An aspartate, flanked by a leucine and a proline, marks the loop at the centre of this site on methylmalonyl-CoA epimerase, a mitochondrial enzyme. The binder is a 112-residue nanobody, and numbering is sequential along each chain. Every structure and change in binding described here is computed, not measured.

Target: MSFLRKFSSDFISGTRRISTCKFFSRNFTAATATGVNIMASSLSLSSSNIGKRNFTSTTKNNDDGLPKDHPVWKLGRLNHIAIAVPDLEKSSKFWREVMGAESVSEIKPQPDHGVYTVFVSLGNTKIELLGEYNDRSPIHNFLYKNKSGGIHHVCIEVDDVNVAVKDLVSKNVRSLDPEPKIGAHGKPVVFLHPKDCGGVLVELQQQN

Starting nanobody: EVQLVESGGGLVQAGGSLRLSCVASGIDISSSIMAWYRQPPGNERDWVATIHFFGISYADSVKGRFTVSRDNAKNTLYLQMNSLEPEDTATYYCWDLDKEIWGQGTLVTVSS

Computed backbone of the complex, before any changes:
């Protein structure tokens, strides 16, 4: 995916003095079997004296003591962990009958996104099981490389996905799509480049 | 050396279909994030679609009409274009995100 972000507005790259992000340590291969690790990155902002900003650059929204360099947007809850599986009925049964999850939804077709979905509610978050809708599914290549399935992505809510993407791009965290898109859940989402996120495919989803 | 070569462009009537190909060498497309762009005559390049090994995204203007696919054995990315409109007239480019490499482009002309 290209950083087109309206490619035209960034045509003069001479305005961008962004150093290369060094948080990317390994490739996406860890998505096949291991747990999920999330890493954060930071980058110096342009300190241009021009323009007005409606954000709290010096005030931490929560007096939590953590050093926060997110003056304009905020992480929310872990919305879900998506797991692509070769046999959605088998995986659904596993979560319902072996793991004893309180709520396992029916299998729901999502033809516009090329998948079937099952949600497993865990109280504080949910597991989204993904099965291929057909052989043209966007997860087909993932399942080809991961025959037994695996964690496909993690989805984290943010208060403003557009602001978050602009800030992350300025810090050398690439977005896979030039603009946020409406996801399968009806909310704007953006995916971040896994090489910039420690090998994990991260989805940011607009919260209410 | 990384190289992307587009083909399959041509003249087609409105409502018609074309399939574009992008043959890659020097990279393994199954591990790459790749995109299709198009440049209408006299205009800037516009994003069309992106394929990652985790999913596919489309611009709103082509959603439902265009389909991206890849053939890992041929190291080839495809753009199937259906229900073509005169506004789809452009030079179509293949692009690799990680290497930041463009192909030479293939011209698509849709006549009314």
């Amino acid at each position: 995916m290209s950083f087109l972000r309206k490619f035209s507005s960034d045509f003069i790259s001479g305005t961008r003095r962004i150093s290369t992000c060094k948080f990317f340590s390994r490739n996406f291969t860890a998505a096949t079997a291991t747990g999920v690790n999330i890493m954060a990155s930071s980058l110096s902002l342009s300190s241009s004296n021009i323009g007005k900003r409606n954000f709290t650059s010096t005030t931490k929204n929560n007096d939590d003591g953590l050093p926060k360099d997110h003056p304009v947007w905020k992480l929310g809850r872990l919305n879900h962990i998506a797991i692509a599986v070769p046999d959605l009925e088998k995986s659904s049964k596993f979560w319902r009958e072996v793991m004893g999850a309180e709520s396992v939804s029916e299998i729901k077709p999502q033809p516009d996104h090329g998948v079937y979905t099952v949600f497993v509610s865990l109280g504080n978050t949910k597991i989204e099981l993904l099965g291929e809708y057909n052989d043209r599914s966007p997860i087909h290549n993932f399942l080809y490389k991961n025959k037994s399935g695996g964690i496909h992505h993690v989805c984290i809510e943010v208060d403003d996905v557009n602001v978050a993407v602009k800030d992350l791009v300025s810090k050398n965290v690439r977005s896979l799509d030039p603009e946020p898109k409406i996801g399968a859940h009806g909310k704007p989402v953006v995916f971040l480049h896994p090489k910039d996120c420690g090998g994990v495919l991260v989805e940011l989803q607009q919260q209410n | 050396e990384v190289q992307l070569v587009e083909s399959g462009g041509g003249l087609v009537q409105a409502g018609g279909s074309l399939r574009l190909s992008c043959v890659a060498s020097g990279i393994d497309i199954s591990s790459s994030i790749m995109a299709w762009y198009r440049q209408p005559p006299g205009n800037e390049r516009d994003w069309v679609a992106t394929i990652h090994f985790f999913g596919i995204s489309y611009a709103d203007s082509v959603k439902g009409r265009f389909t991206v696919s890849r053939d890992n054995a041929k190291n080839t990315l495809y753009l199937q274009m259906n229900s073509l409109e005169p506004e789809d007239t452009a030079t179509y480019y293949c692009w690799d995100l990680d290497k930041e490499i463009w192909g030479q482009g293939t011209l698509v002309t849709v006549s009314s």

The starting nanobody is the first incumbent, the design from which each mutant is made and against which it is judged. S57T alters a CDR2 serine that hydrogen bonds to that central aspartate, target D177. Predicted affinity holds steady. Threonine keeps the bond as surrounding contacts rearrange, so either small hydroxyl side chain seems to serve.

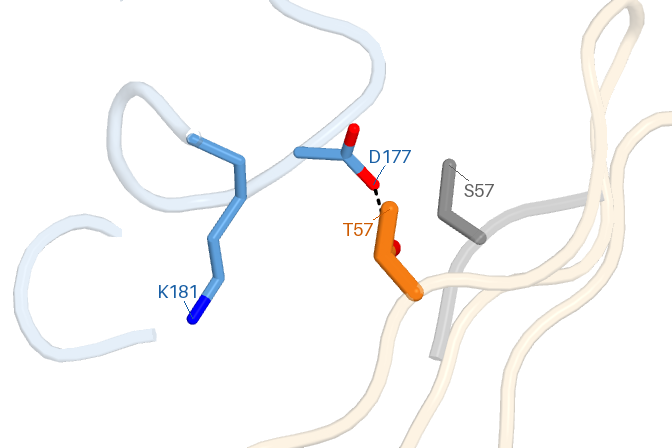
S57T near target D177 and K181, with the old side chain gray, the new one orange and target residues blue. Only one of the repeated predictions is pictured each time, with dashes for its possible hydrogen bonds; a bond that most other predictions lack is treated as absent in the text.

H52M/Y58D changes a CDR2 histidine resting on target L176 and a tyrosine whose backbone bonds to target K181. The pair is predicted to be harmless, but brings no gain and is dropped. Both contacts survive, plausibly because methionine can also cover a leucine and a backbone bond needs no particular side chain.

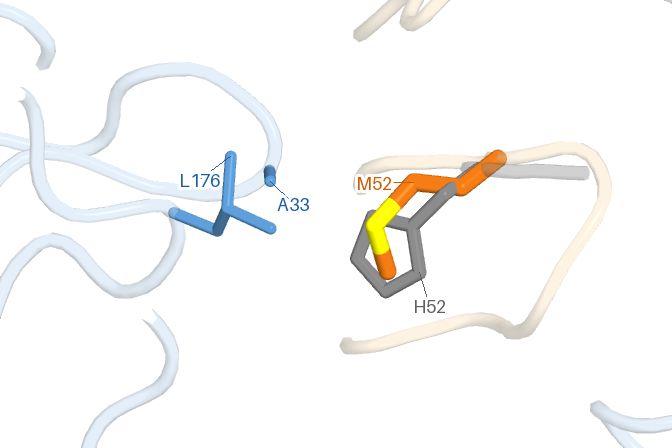
H52M near target A33 and L176, with the old binder laid onto the new pose.

A35L enlarges a CDR1 alanine that has no stable target contact. Predicted affinity rises, and this mutant becomes the incumbent. The leucine just brushes target L176 and P178. The nanobody shifts, bringing its W47 against target D177, while its S30 and S31 lose hydrogen bonds. A better fit around the central loop may explain the gain.

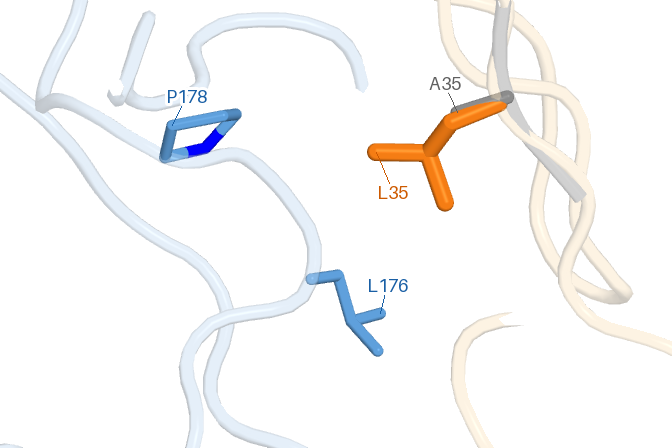
A35L near target L176 and P178, with the old binder laid onto the new pose.

W95H replaces a CDR3 tryptophan with no lasting hold on the target. Predicted binding is essentially unchanged, so the incumbent stays. Histidine finds no partner either, suggesting that this position contributes little directly.

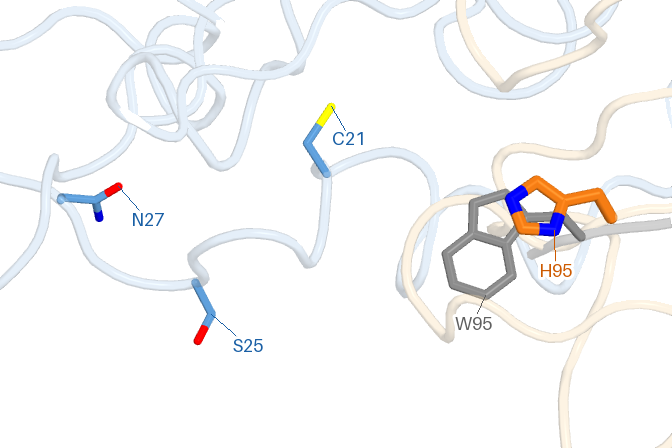
W95H with target C21, S25 and N27.

S31D puts a charge on a CDR1 serine that now lacks a steady target contact. It is predicted to improve binding and is carried forward. The pose shifts, but the aspartate has no steady partner, so contacts do not explain the gain. Longer-range attraction to target lysines is one possibility.

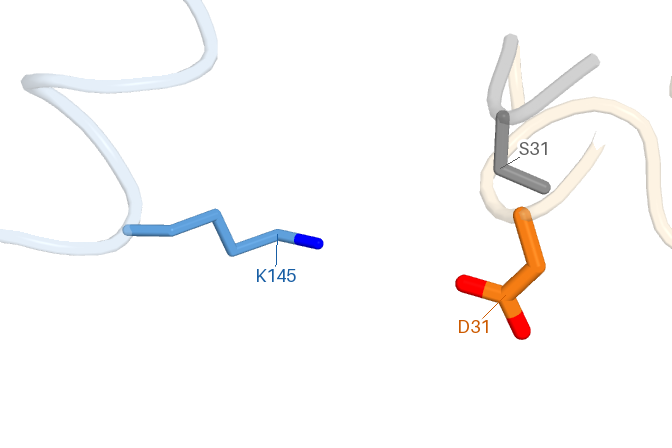
S31D with target K145.

S57R replaces the serine that bonds to target D177 and now also lies against K181. Predicted affinity falls sharply, and the mutant cannot be placed reliably. Although arginine could pair with an aspartate, it is probably too long here and may be repelled by target K181.

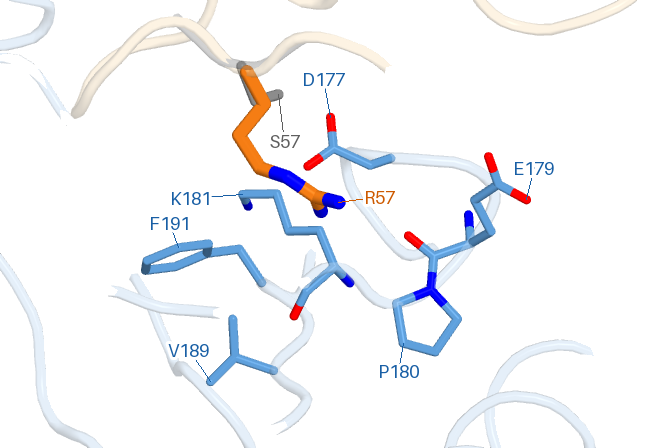
S57R laid onto the incumbent's pose, with target D177, E179, P180, K181, V189 and F191.

D98F removes a CDR3 aspartate that forms salt bridges with target R174 and K195 and a hydrogen bond with H193. The mutation is predicted to be very harmful. No dependable complex emerges, presumably because a phenyl ring offers this basic patch neither charge nor hydrogen bonding.

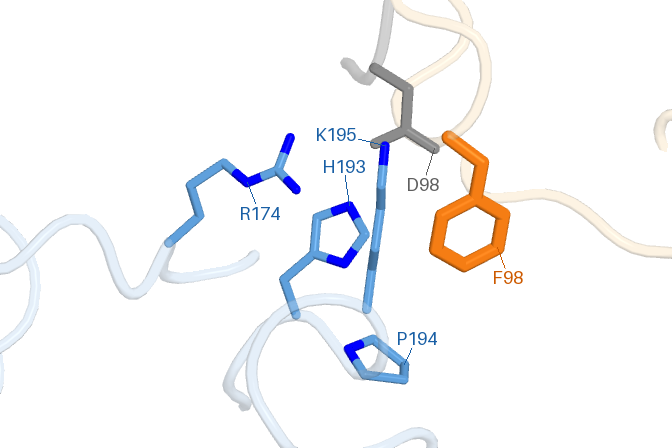
D98F with target R174, H193, P194 and K195.

I33D/T50I changes a CDR1 isoleucine lying against target L176 and H193, and a CDR2 threonine bonded to target D177. Together they are predicted to impair binding severely, leaving the pose uncertain. Burying a charge and losing a hydroxyl could both be costly, but this mutant cannot separate the two.

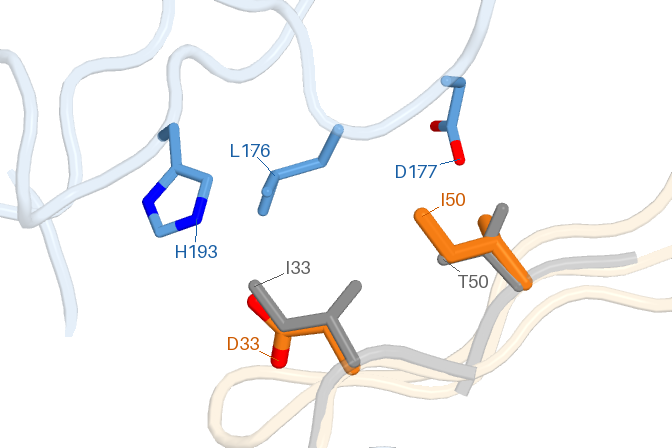
I33D/T50I laid onto the incumbent's pose, with target L176, D177 and H193.

F54S shrinks a CDR2 phenylalanine nestled among target V36, F142, H152, P194 and L201, with its backbone bonded to H152. Predicted affinity falls steeply, and no trustworthy pose remains. Serine could still offer the backbone bond, so the likely loss is the ring filling a largely hydrophobic pocket.

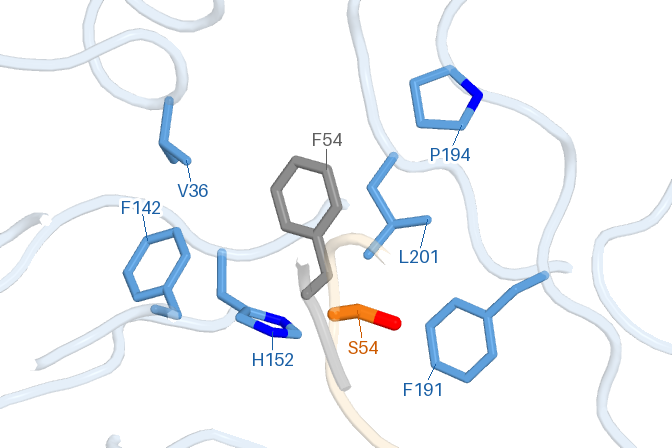
F54S laid onto the incumbent's pose, with target V36, F142, H152, F191, P194 and L201.

D98G strips away the side chain that engages target R174, H193 and K195. This is predicted to be highly harmful, and the binding mode is unresolved. Since both a bulky and a minimal replacement fail, the missing carboxylate is the simplest explanation.

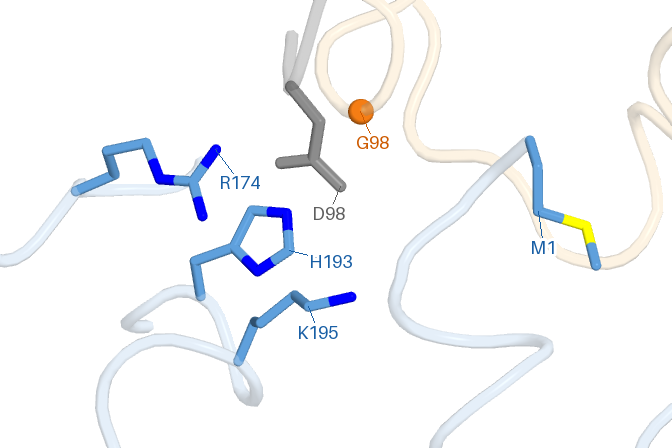
D98G with target M1, R174, H193 and K195.

L97D alters a CDR3 leucine in light contact with target R174, S175, L176 and H193. Predicted affinity drops far below the incumbent's, with no reliable placement. Removing water from a carboxylate beside target L176 may cost more than attraction to R174 repays.

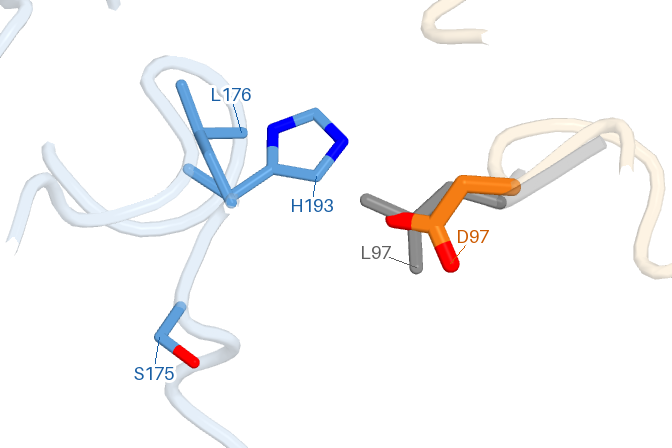
L97D laid onto the incumbent's pose, with target S175, L176 and H193.

L97Y puts an aromatic ring at the same lightly touching position. It is predicted to impair binding greatly, and its contacts cannot be assigned. Tyrosine may be too bulky for a spot that apparently suits a medium-sized nonpolar side chain.

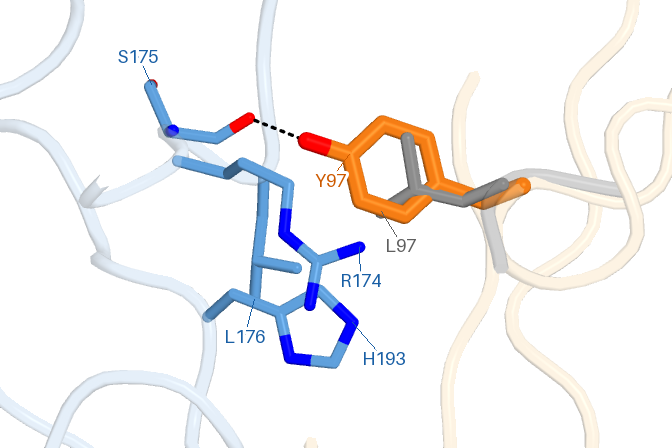
L97Y with target R174, S175, L176 and H193.

F53S/S57K removes a CDR2 ring lying against target F142 and K145, along with the serine contacting target D177 and K181. Predicted binding is far weaker, without a credible pose. Lysine may share arginine's difficulty at position 57, so the cost of losing the ring alone is unknown.

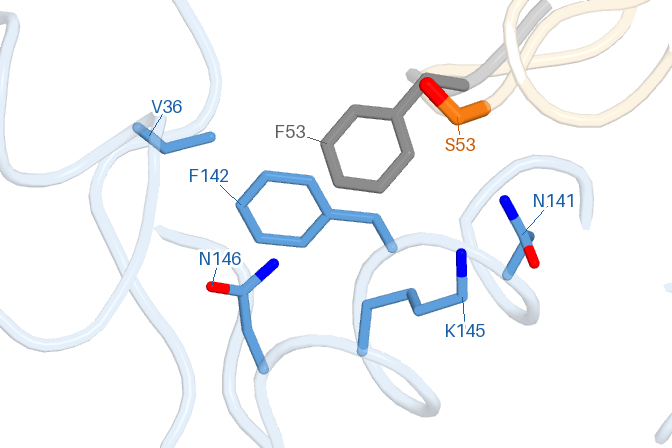
F53S laid onto the incumbent's pose, with target V36, N141, F142, K145 and N146.

G55Y adds a ring to a CDR2 glycine that grazes target P138. Predicted affinity falls. The tyrosine meets target L176, D177 and F191 and bonds to D177, but the nanobody shifts: its H52 leaves target L176 and its D98 loses target R174. The new contacts seem to come at the expense of a better overall fit.

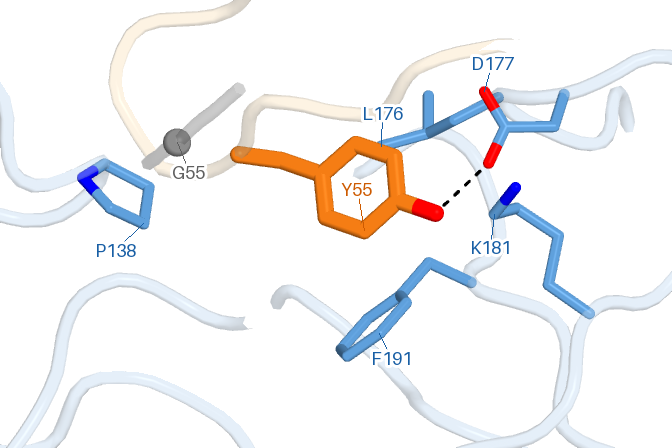
G55Y with target P138, L176, D177, K181 and F191.

T50G deletes the threonine side chain that bonds to target D177. This single mutation is predicted to be very harmful, and no clear pose is found. The lost hydroxyl is a likely cause, although glycine may also loosen CDR2.

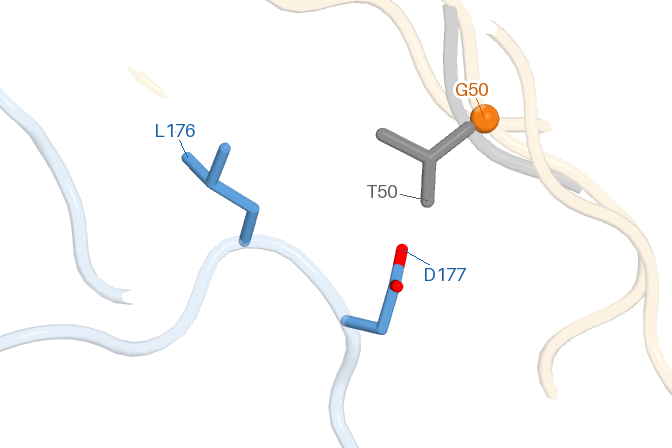
T50G laid onto the incumbent's pose, with target L176 and D177.

H52Y/I56L changes CDR2 residues resting on target L176 and P138, respectively. Predicted affinity plunges, and the complex is poorly defined. Methionine was tolerated at position 52 in an earlier pair, so the larger, rigid tyrosine may crowd the interface, but the change at 56 could also be responsible.

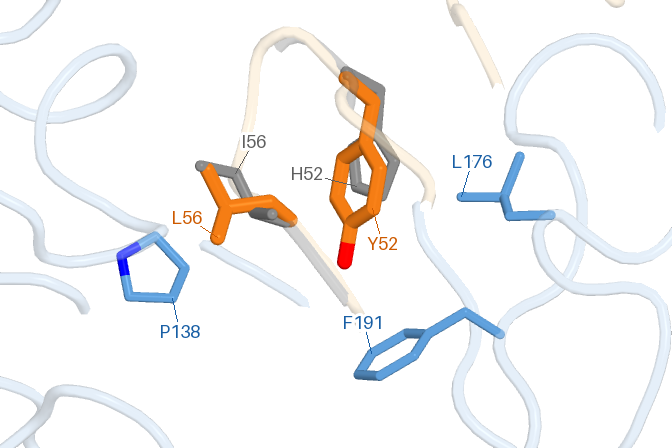
H52Y/I56L laid onto the incumbent's pose, with target P138, L176 and F191.

I33V/E100R trims the isoleucine against target L176 and H193 and reverses the charge of a CDR3 glutamate with no steady partner. The pair is predicted to improve binding and joins the incumbent. Valine keeps both contacts, while arginine sits near the like-charged target R174. New hydrogen bonds involving backbone atoms link binder D31, T50 and L97 to target K195, L176 and R174, respectively. These may outweigh binder D98 losing target R174 and binder S57 leaving target K181, though neither mutation can be credited alone.

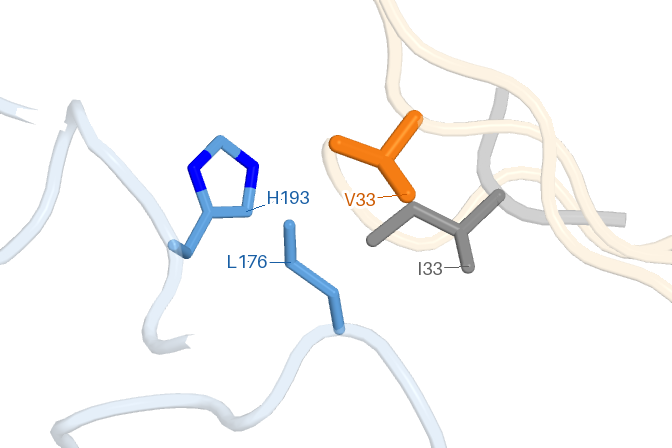
I33V with target L176 and H193.

The best design is therefore S31D/I33V/A35L/E100R, with a confidently modelled interface and predicted binding far better than that of the start.

Final nanobody: EVQLVESGGGLVQAGGSLRLSCVASGIDISDSVMLWYRQPPGNERDWVATIHFFGISYADSVKGRFTVSRDNAKNTLYLQMNSLEPEDTATYYCWDLDKRIWGQGTLVTVSS

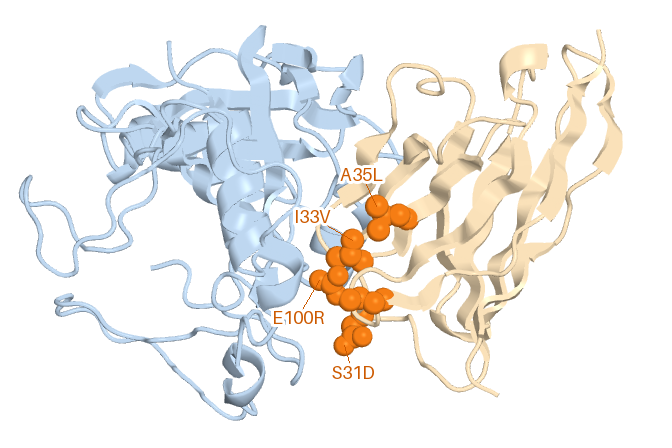
The final complex, with the target pale blue, the binder pale orange and side chains that differ from the start as orange spheres.

Against this target, the predictions favor hydrophobic anchoring surrounded by well-matched polar groups. Binder F54 supplies an aromatic ring for the pocket of target F142, H152, P194 and L201. Modest aliphatic side chains at binder positions 33 and 97 cover target L176 and H193, and leucine is preferred to alanine at 35. Small hydroxyl residues at binder 50 and 57 suit target D177. An aspartate at binder 98 engages target H193 and K195, while its bridge to R174 appears dispensable. Aspartate is also favored at binder 31, for less certain reasons.

The predictions argue against removing the binder's ring at 54, hydroxyl at 50 or carboxylate at 98. They also disfavor long basic side chains at 57, tyrosine at 55 or 97, and aspartate at 97 and possibly 33.